A protein surface crowded with arginines poses a mixed chemical problem. Each arginine ends in a positive charge that needs water or a polar partner, yet its hydrocarbon stem can lie against nonpolar groups. The site considered here, on ribonuclease VapC from Actinomycetota, intersperses such residues with hydrophobic ones, and the binder is a helical minibinder of 78 residues. Every structure and every verdict on binding here comes from computation rather than measurement.

Target sequence: MIVVDASAIANMLVYADGRGRKARAIMGRDTEWAAPEHWKAEVFSVLRGLVLGGKLTHDHGAGALSRIPRLGVDHVSLDPLLPRMWQLRSAVSGYHAAYVALAEARDLTLVTADARLARAAARYCRIELAS

Starting binder sequence: GPDYQNLTFEELDKLIIERAGIAAVLYEYLTPEEKEEVLKRASKRLKERGVETEEEFKEVIKEVIKEVYSEIYKEENQ

Co-folded model of the target and the binder:
Amino acid sequence: MIVVDASAIANMLVYADGRGRKARAIMGRDTEWAAPEHWKAEVFSVLRGLVLGGKLTHDHGAGALSRIPRLGVDHVSLDPLLPRMWQLRSAVSGYHAAYVALAEARDLTLVTADARLARAAARYCRIELAS
Amino acid sequence: GPDYQNLTFEELDKLIIERAGIAAVLYEYLTPEEKEEVLKRASKRLKERGVETEEEFKEVIKEVIKEVYSEIYKEENQ
Repeated sequence: MIVVDASAIANMLVYADGRGRKARAIMGRDTEWAAPEHWKAEVFSVLRGLVLGGKLTHDHGAGALSRIPRLGVDHVSLDPLLPRMWQLRSAVSGYHAAYVALAEARDLTLVTADARLARAAARYCRIELAS
Repeated sequence: GPDYQNLTFEELDKLIIERAGIAAVLYEYLTPEEKEEVLKRASKRLKERGVETEEEFKEVIKEVIKEVYSEIYKEENQ
């Protein structure tokens, strides 16, 4: 089982090039995925940003969005994570702290395409960079 | 329900896309050559295990997908 963040999921869904293939290779070798309960909204926000920023066509964005319900990610309540997220508040940005807390609590690798998160989180949990 | 042990490759391909959930999504992104490898391994394994349920079918597909992506990862990461 691995913890997957929104950047990794978005790259896996969106890119036909090496960014997408790397994300899929990392994530596909362990198909048991976990994320904090708000992960779908975060993936949506990434996809929206790519479409509005001209990085992704509307049709490709809609296609990627349509696949989210099929992913079967084990979503985890924030409630038990909040105390640890608070302790991490100076080292990791707000919404990223949930992914780090989850990975740490369950002793799971955190897969991310965000190099800043990868650097900030490396002292707290195992990291696999999907970019 | 489907006869999981006696699917043609065409039938198996369609059933993976329709029923395998997360594994279906990952399967769809594979190259034609990589998909054929999944179909070969899955077909053999479905017969060998005498798979009769959709739950067992999904587990076999997940195993095969993980194997193929693990091989891709090793090749691309040396």

Each step makes one edit to the best design so far, and only an improvement is carried forward.

## Step 1: K66Y

Binder K66, in helix 4, rests against target R29 and T31. Computationally, the binder carrying K66Y binds less favorably than the starting design. The tyrosine keeps target R29 but loses T31, so a flexible chain may follow this surface better than a rigid ring.

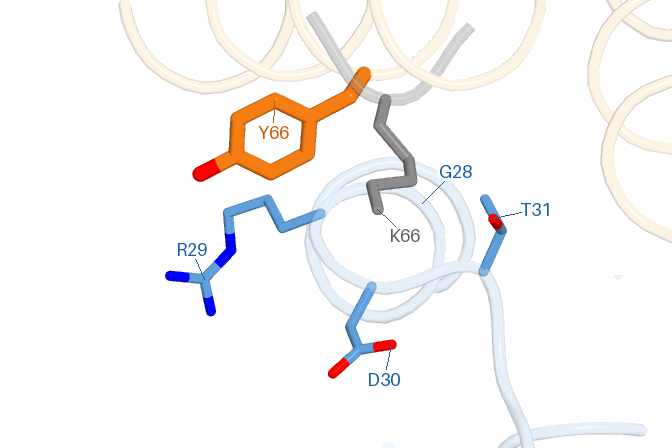
K66Y, with the old side chain in gray, the new one in orange, and target G28, R29, D30 and T31 in blue. Each close-up shows one of several predicted models, with close polar atoms joined by dashes; some don't hold up in repeat predictions, and the text doesn't count them.

## Step 2: I22W

Binder I22, in helix 2, touches target W33 and L71, and its backbone hydrogen-bonds to that of target R70. I22W is predicted to leave binding about as tight. Tryptophan preserves these contacts and reaches target T31, but the extra bulk apparently brings no net benefit.

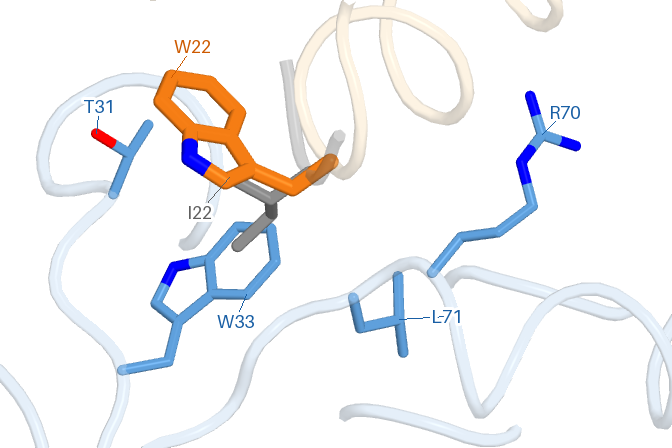
I22W beside target T31, W33, R70 and L71.

## Step 3: I72V

Binder I72, in helix 4, only grazes target R21 and A25. Carrying I72V, the binder is expected to be weaker than the best design so far. Valine grazes the same residues, while binder K66 loses target T31. The local contacts do not explain the decline.

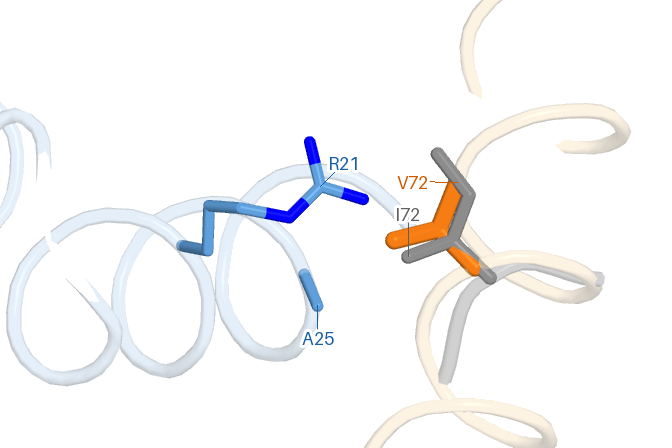
I72V beside target R21 and A25.

## Step 4: Y29F

Binder Y29, in helix 2, lies against target L13, R24 and R67, hydrogen-bonding to R67 and the L13 backbone. In the model, the Y29F variant looks like neither a better nor a worse binder. Phenylalanine gives up the hydrogen bonds but keeps the same neighbors, suggesting that the hydroxyl adds little.

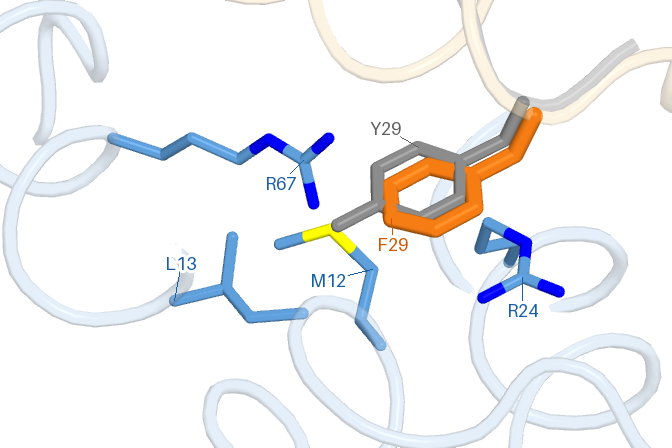
Y29F among target M12, L13, R24 and R67.

## Step 5: Y73M

Binder Y73, in helix 4, covers target A25, I26 and R29 and hydrogen-bonds to target R29 and E128. Under Y73M, predicted affinity goes down. Methionine retains only A25 and I26, and binder L26 and K66 also lose contact with target G28 and T31, respectively. A broad ring probably supports the arginine better than a thin chain can.

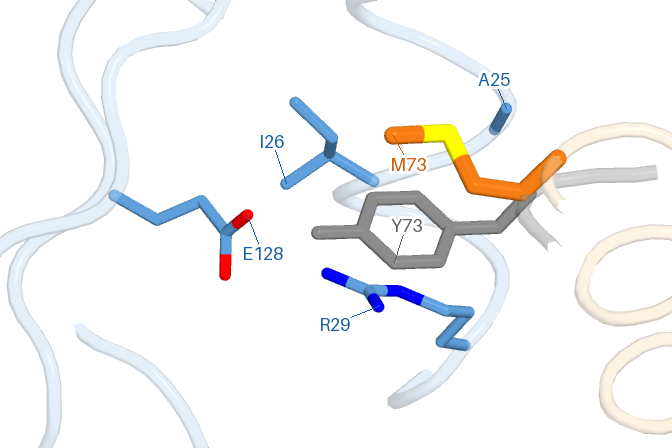
Y73M beside target A25, I26, R29 and E128.

## Step 6: N77F

Binder N77, at the end of helix 4, has no lasting contact with the target. The computed effect of N77F on affinity is beneficial, and the edit is carried forward. Phenylalanine settles against target R21, K22 and A25, and binder I72 now engages R21, although binder Y73 loses its hydrogen bond to target E128. The likely gain is burial of nonpolar surface, which arginine and lysine stems can supply.

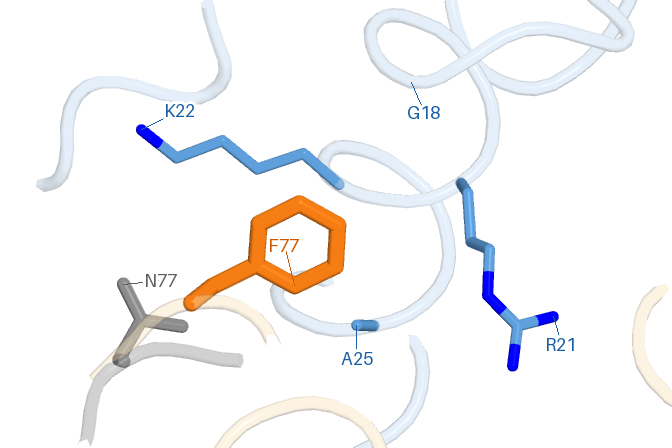
N77F beside target G18, R21, K22 and A25.

## Step 7: Y29I

This edit puts a branched aliphatic chain where the binder's Y29 ring meets target L13, R24 and R67. Computationally, the Y29I binder compares very unfavorably with the best design so far. Isoleucine loses L13 and the hydrogen bonds, and other contacts shift, including loss of the salt bridge from binder E34 to target R21. Since the hydroxyl seemed dispensable in step 4, the ring's reach and shape are probably what is missed.

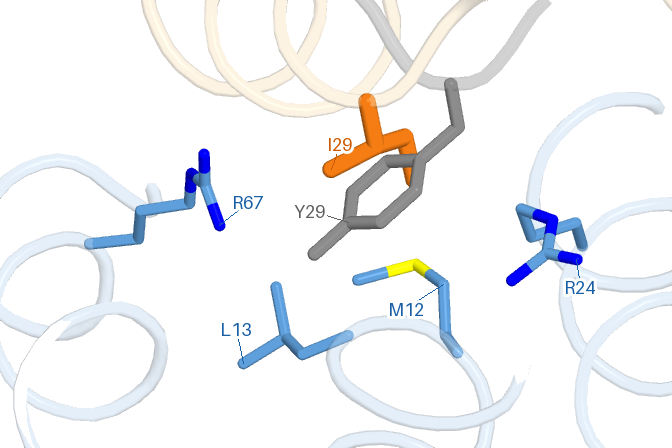
Y29I among target M12, L13, R24 and R67.

## Step 8: G21E

Binder G21, in the loop before helix 2, brushes target R70 and L71. G21E is expected to leave the binder holding the target about as tightly. The glutamate only skims R70, while binder E28 loses its salt bridge to that arginine and other contacts rearrange. Placing an acid near a base does not ensure that they pair.

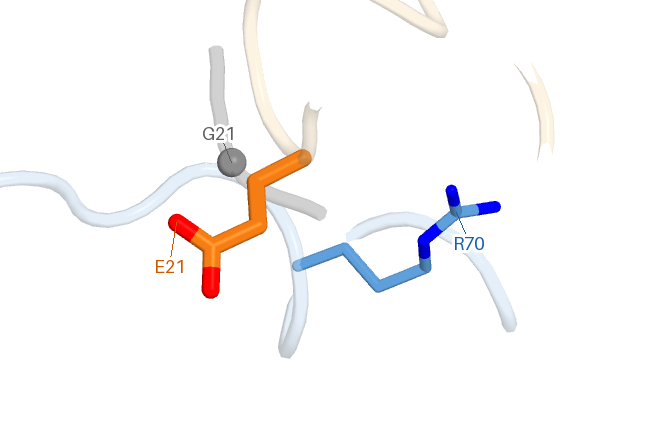
G21E near target R70.

## Step 9: E76L

Binder E76, in helix 4, lies along target R21 and forms a salt bridge with it. Carrying E76L, the binder is predicted to be about as strong as before. Leucine touches target R21 and K22, while binder F77 trades target R21 and A25 for I26. Nonpolar contact may compensate for the lost charge pair.

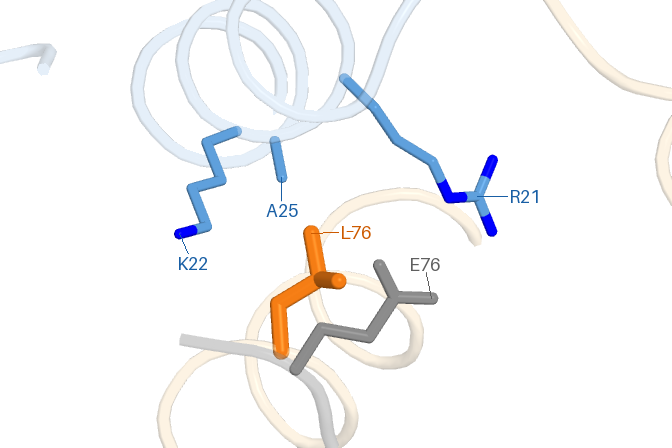
E76L beside target R21, K22 and A25.

## Step 10: S70Q

Binder S70, in helix 4, scarcely reaches target R29. As modelled, the S70Q variant looks no better and no worse than the best design so far. The longer glutamine does rest against R29, but the cost of ordering a flexible chain may cancel the gain.

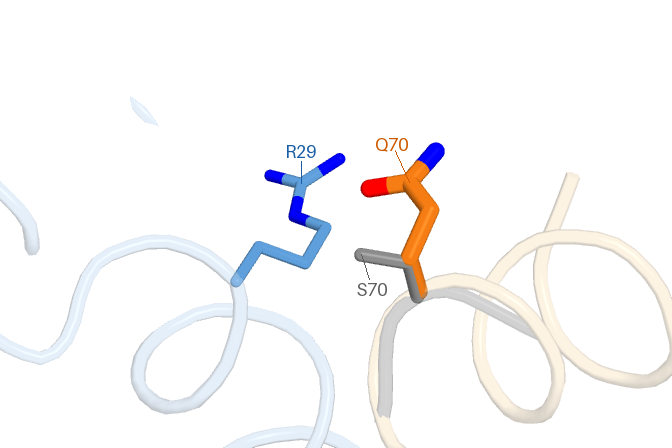
S70Q near target R29.

## Step 11: Y29V

Valine now replaces binder Y29, the ring that spans target L13, R24 and R67. Under Y29V, predicted affinity falls sharply. Valine reaches only R24, and binder L26, Y69 and I72 also lose contacts. As with isoleucine, a short branched chain seems unable to fill the space, with effects that extend to helix 4.

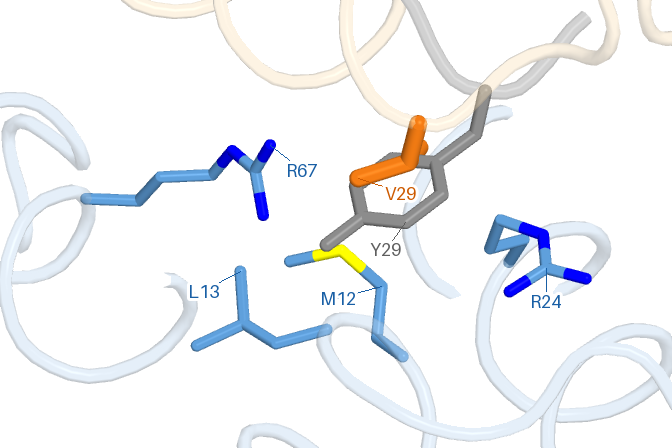
Y29V among target M12, L13, R24 and R67.

## Step 12: Y29F

Y29F returns, now in a binder containing F77, where Y29 still contacts target L13, R24 and R67. Essentially no effect on affinity is expected. Again the hydrogen bonds disappear and the ring contacts stay. Set beside isoleucine and valine, this points to the aromatic ring as the important feature.

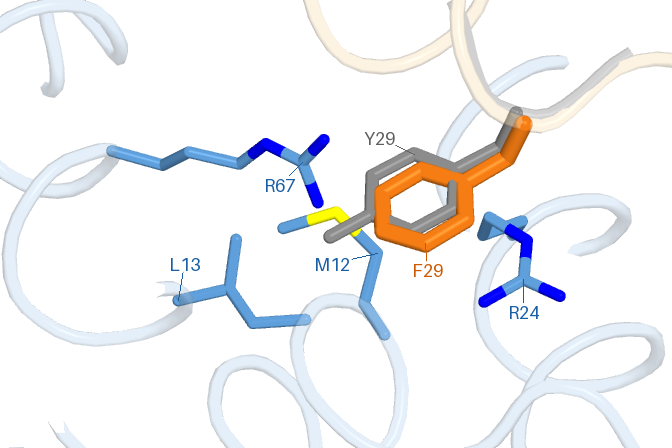
Y29F with target M12, L13, R24 and R67.

## Step 13: V25A

Binder V25, in helix 2, sits against target R70 and L71. Computationally, the V25A binder binds comparably to the best design so far. The alanine touches target R67 instead. Some nearby polar contacts lapse, while binder L26 gains target M12 and binder Y29 gains target A16, so a small resettling may absorb the change.

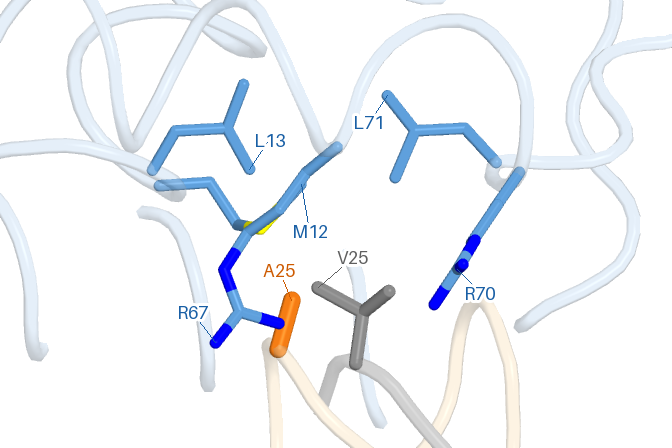
V25A among target M12, L13, R67, R70 and L71.

## Step 14: F77I

Binder F77 leans on target R21, K22 and A25. F77I is predicted to leave binding about as tight, so phenylalanine stays. Isoleucine keeps only K22, which suggests that a nonpolar group reaching this lysine is enough and need not be aromatic.

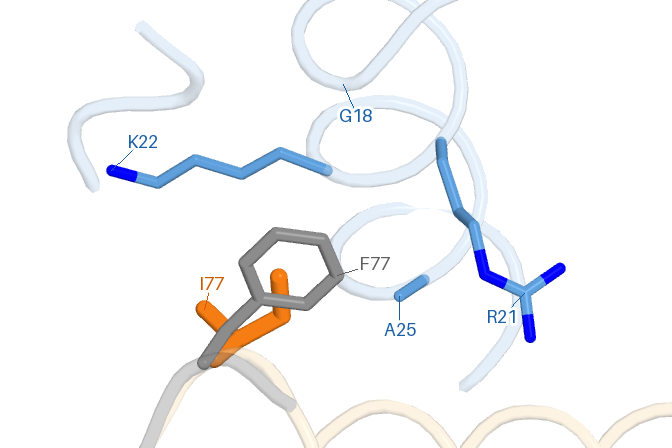
F77I beside target G18, R21, K22 and A25.

## Step 15: E28N

Binder E28, in helix 2, forms salt bridges with target R67 and R70. Carrying E28N, the binder is expected to be much the same in strength, although asparagine makes no persistent target contact. Surface salt bridges often barely repay the cost of taking their charges from water, which may be the case here.

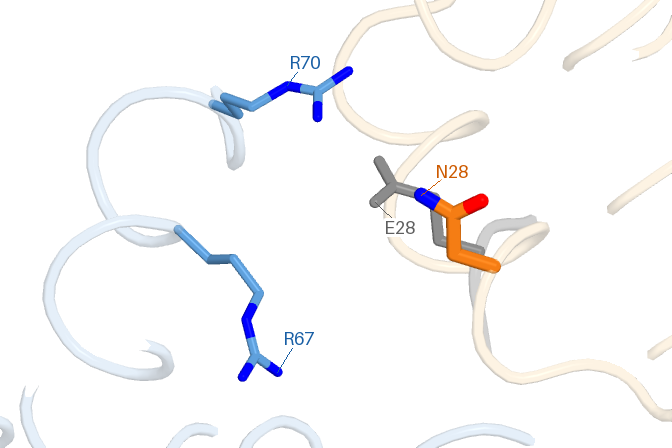
E28N near target R67 and R70.

## Step 16: S70E

An acid replaces binder S70, which has only glancing contact with target R29. In the prediction, the S70E variant looks like an equivalent binder. Like glutamine, glutamate lies against R29 without a salt bridge, and that contact again seems worth little.

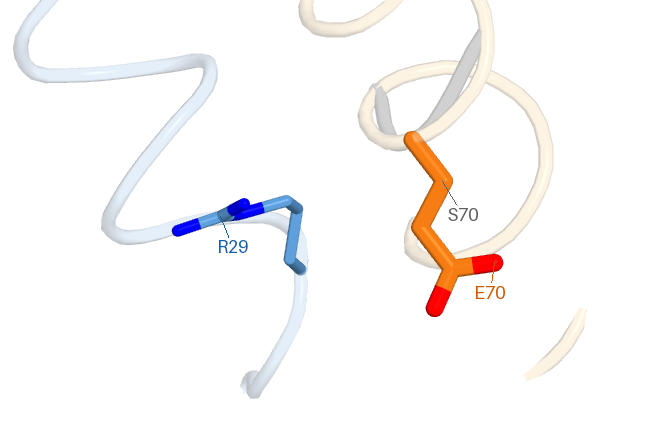
S70E near target R29.

## Step 17: I72W

Binder I72 has rested against target R21 since step 6. Under I72W, computed affinity drops steeply. Tryptophan touches target R21, K22 and A25, but binder E76 loses its salt bridge to R21, binder F77 loses R21 too, and binder Y69 leaves target G28. The large ring probably gains its contacts by crowding out its neighbors.

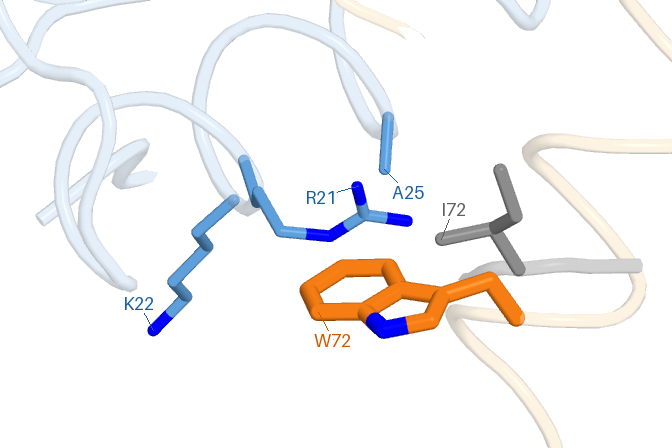
I72W beside target R21, K22 and A25.

## Step 18: E75R

This edit reverses the charge of binder E75, a helix 4 residue with no stable target contact. The predicted effect of E75R on affinity is beneficial, and the edit is carried forward. The new arginine sits near target R21, where like charges should repel, so the contacts do not explain the improvement.

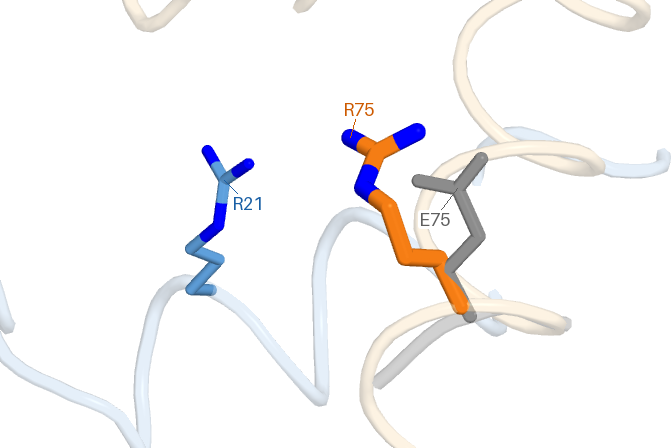
E75R near target R21.

## Step 19: E76R

The same reversal is made at binder E76, which forms a salt bridge with target R21. Computationally, the E76R binder binds less favorably than the best design so far. A like charge now faces R21, binder I72 loses contact with it, and binder E28 loses its bridge to target R67. Because leucine was tolerated here, albeit before E75R, repulsion is a likelier cause than the missing E76 salt bridge alone.

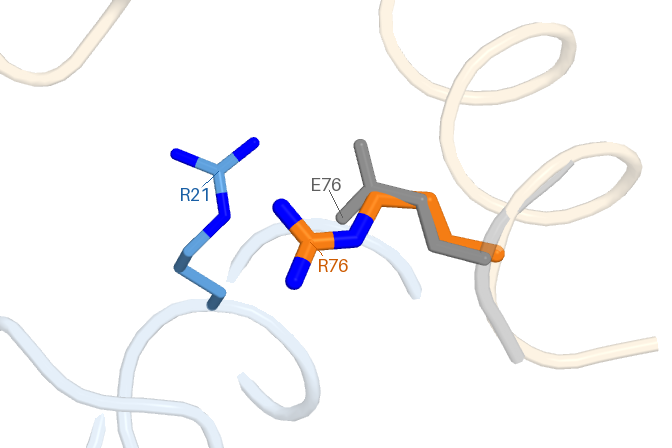
E76R near target R21.

## The resulting design

The best design overall carries N77F/E75R and is predicted to bind far better than the start, with a confidently modelled interface.

Final binder sequence: GPDYQNLTFEELDKLIIERAGIAAVLYEYLTPEEKEEVLKRASKRLKERGVETEEEFKEVIKEVIKEVYSEIYKREFQ

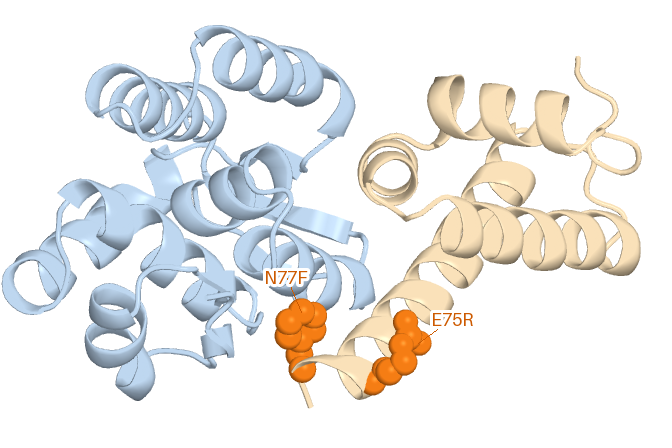
The final complex, with the target in pale blue, the binder in pale orange, and the side chains changed by N77F/E75R as orange spheres.

## What this target wants

The predictions favor well-fitted nonpolar side chains laid across this charged surface. In binder helix 2, the clearest preference is an aromatic ring at position 29, tyrosine or phenylalanine, reaching target L13 as well as R24 and R67. In helix 4, they favor tyrosine over methionine at 73, lysine over tyrosine at 66, isoleucine at 72, and a hydrophobic residue such as phenylalanine or isoleucine at 77. Arginine is preferred to glutamate at 75, for reasons the contacts leave open. Binder L26 and Y69 also line the interface, but neither is varied here.

Individual salt bridges appear to matter less, since binder E28 and E76 each accept a neutral replacement, and the edits tried at binder positions 21, 22, 25 and 70 make little predicted difference. What the predictions disfavor most is a branched aliphatic residue such as isoleucine or valine at 29, or tryptophan at 72. They also argue against shrinking position 72 to valine, and against a positive charge at 76, facing target R21.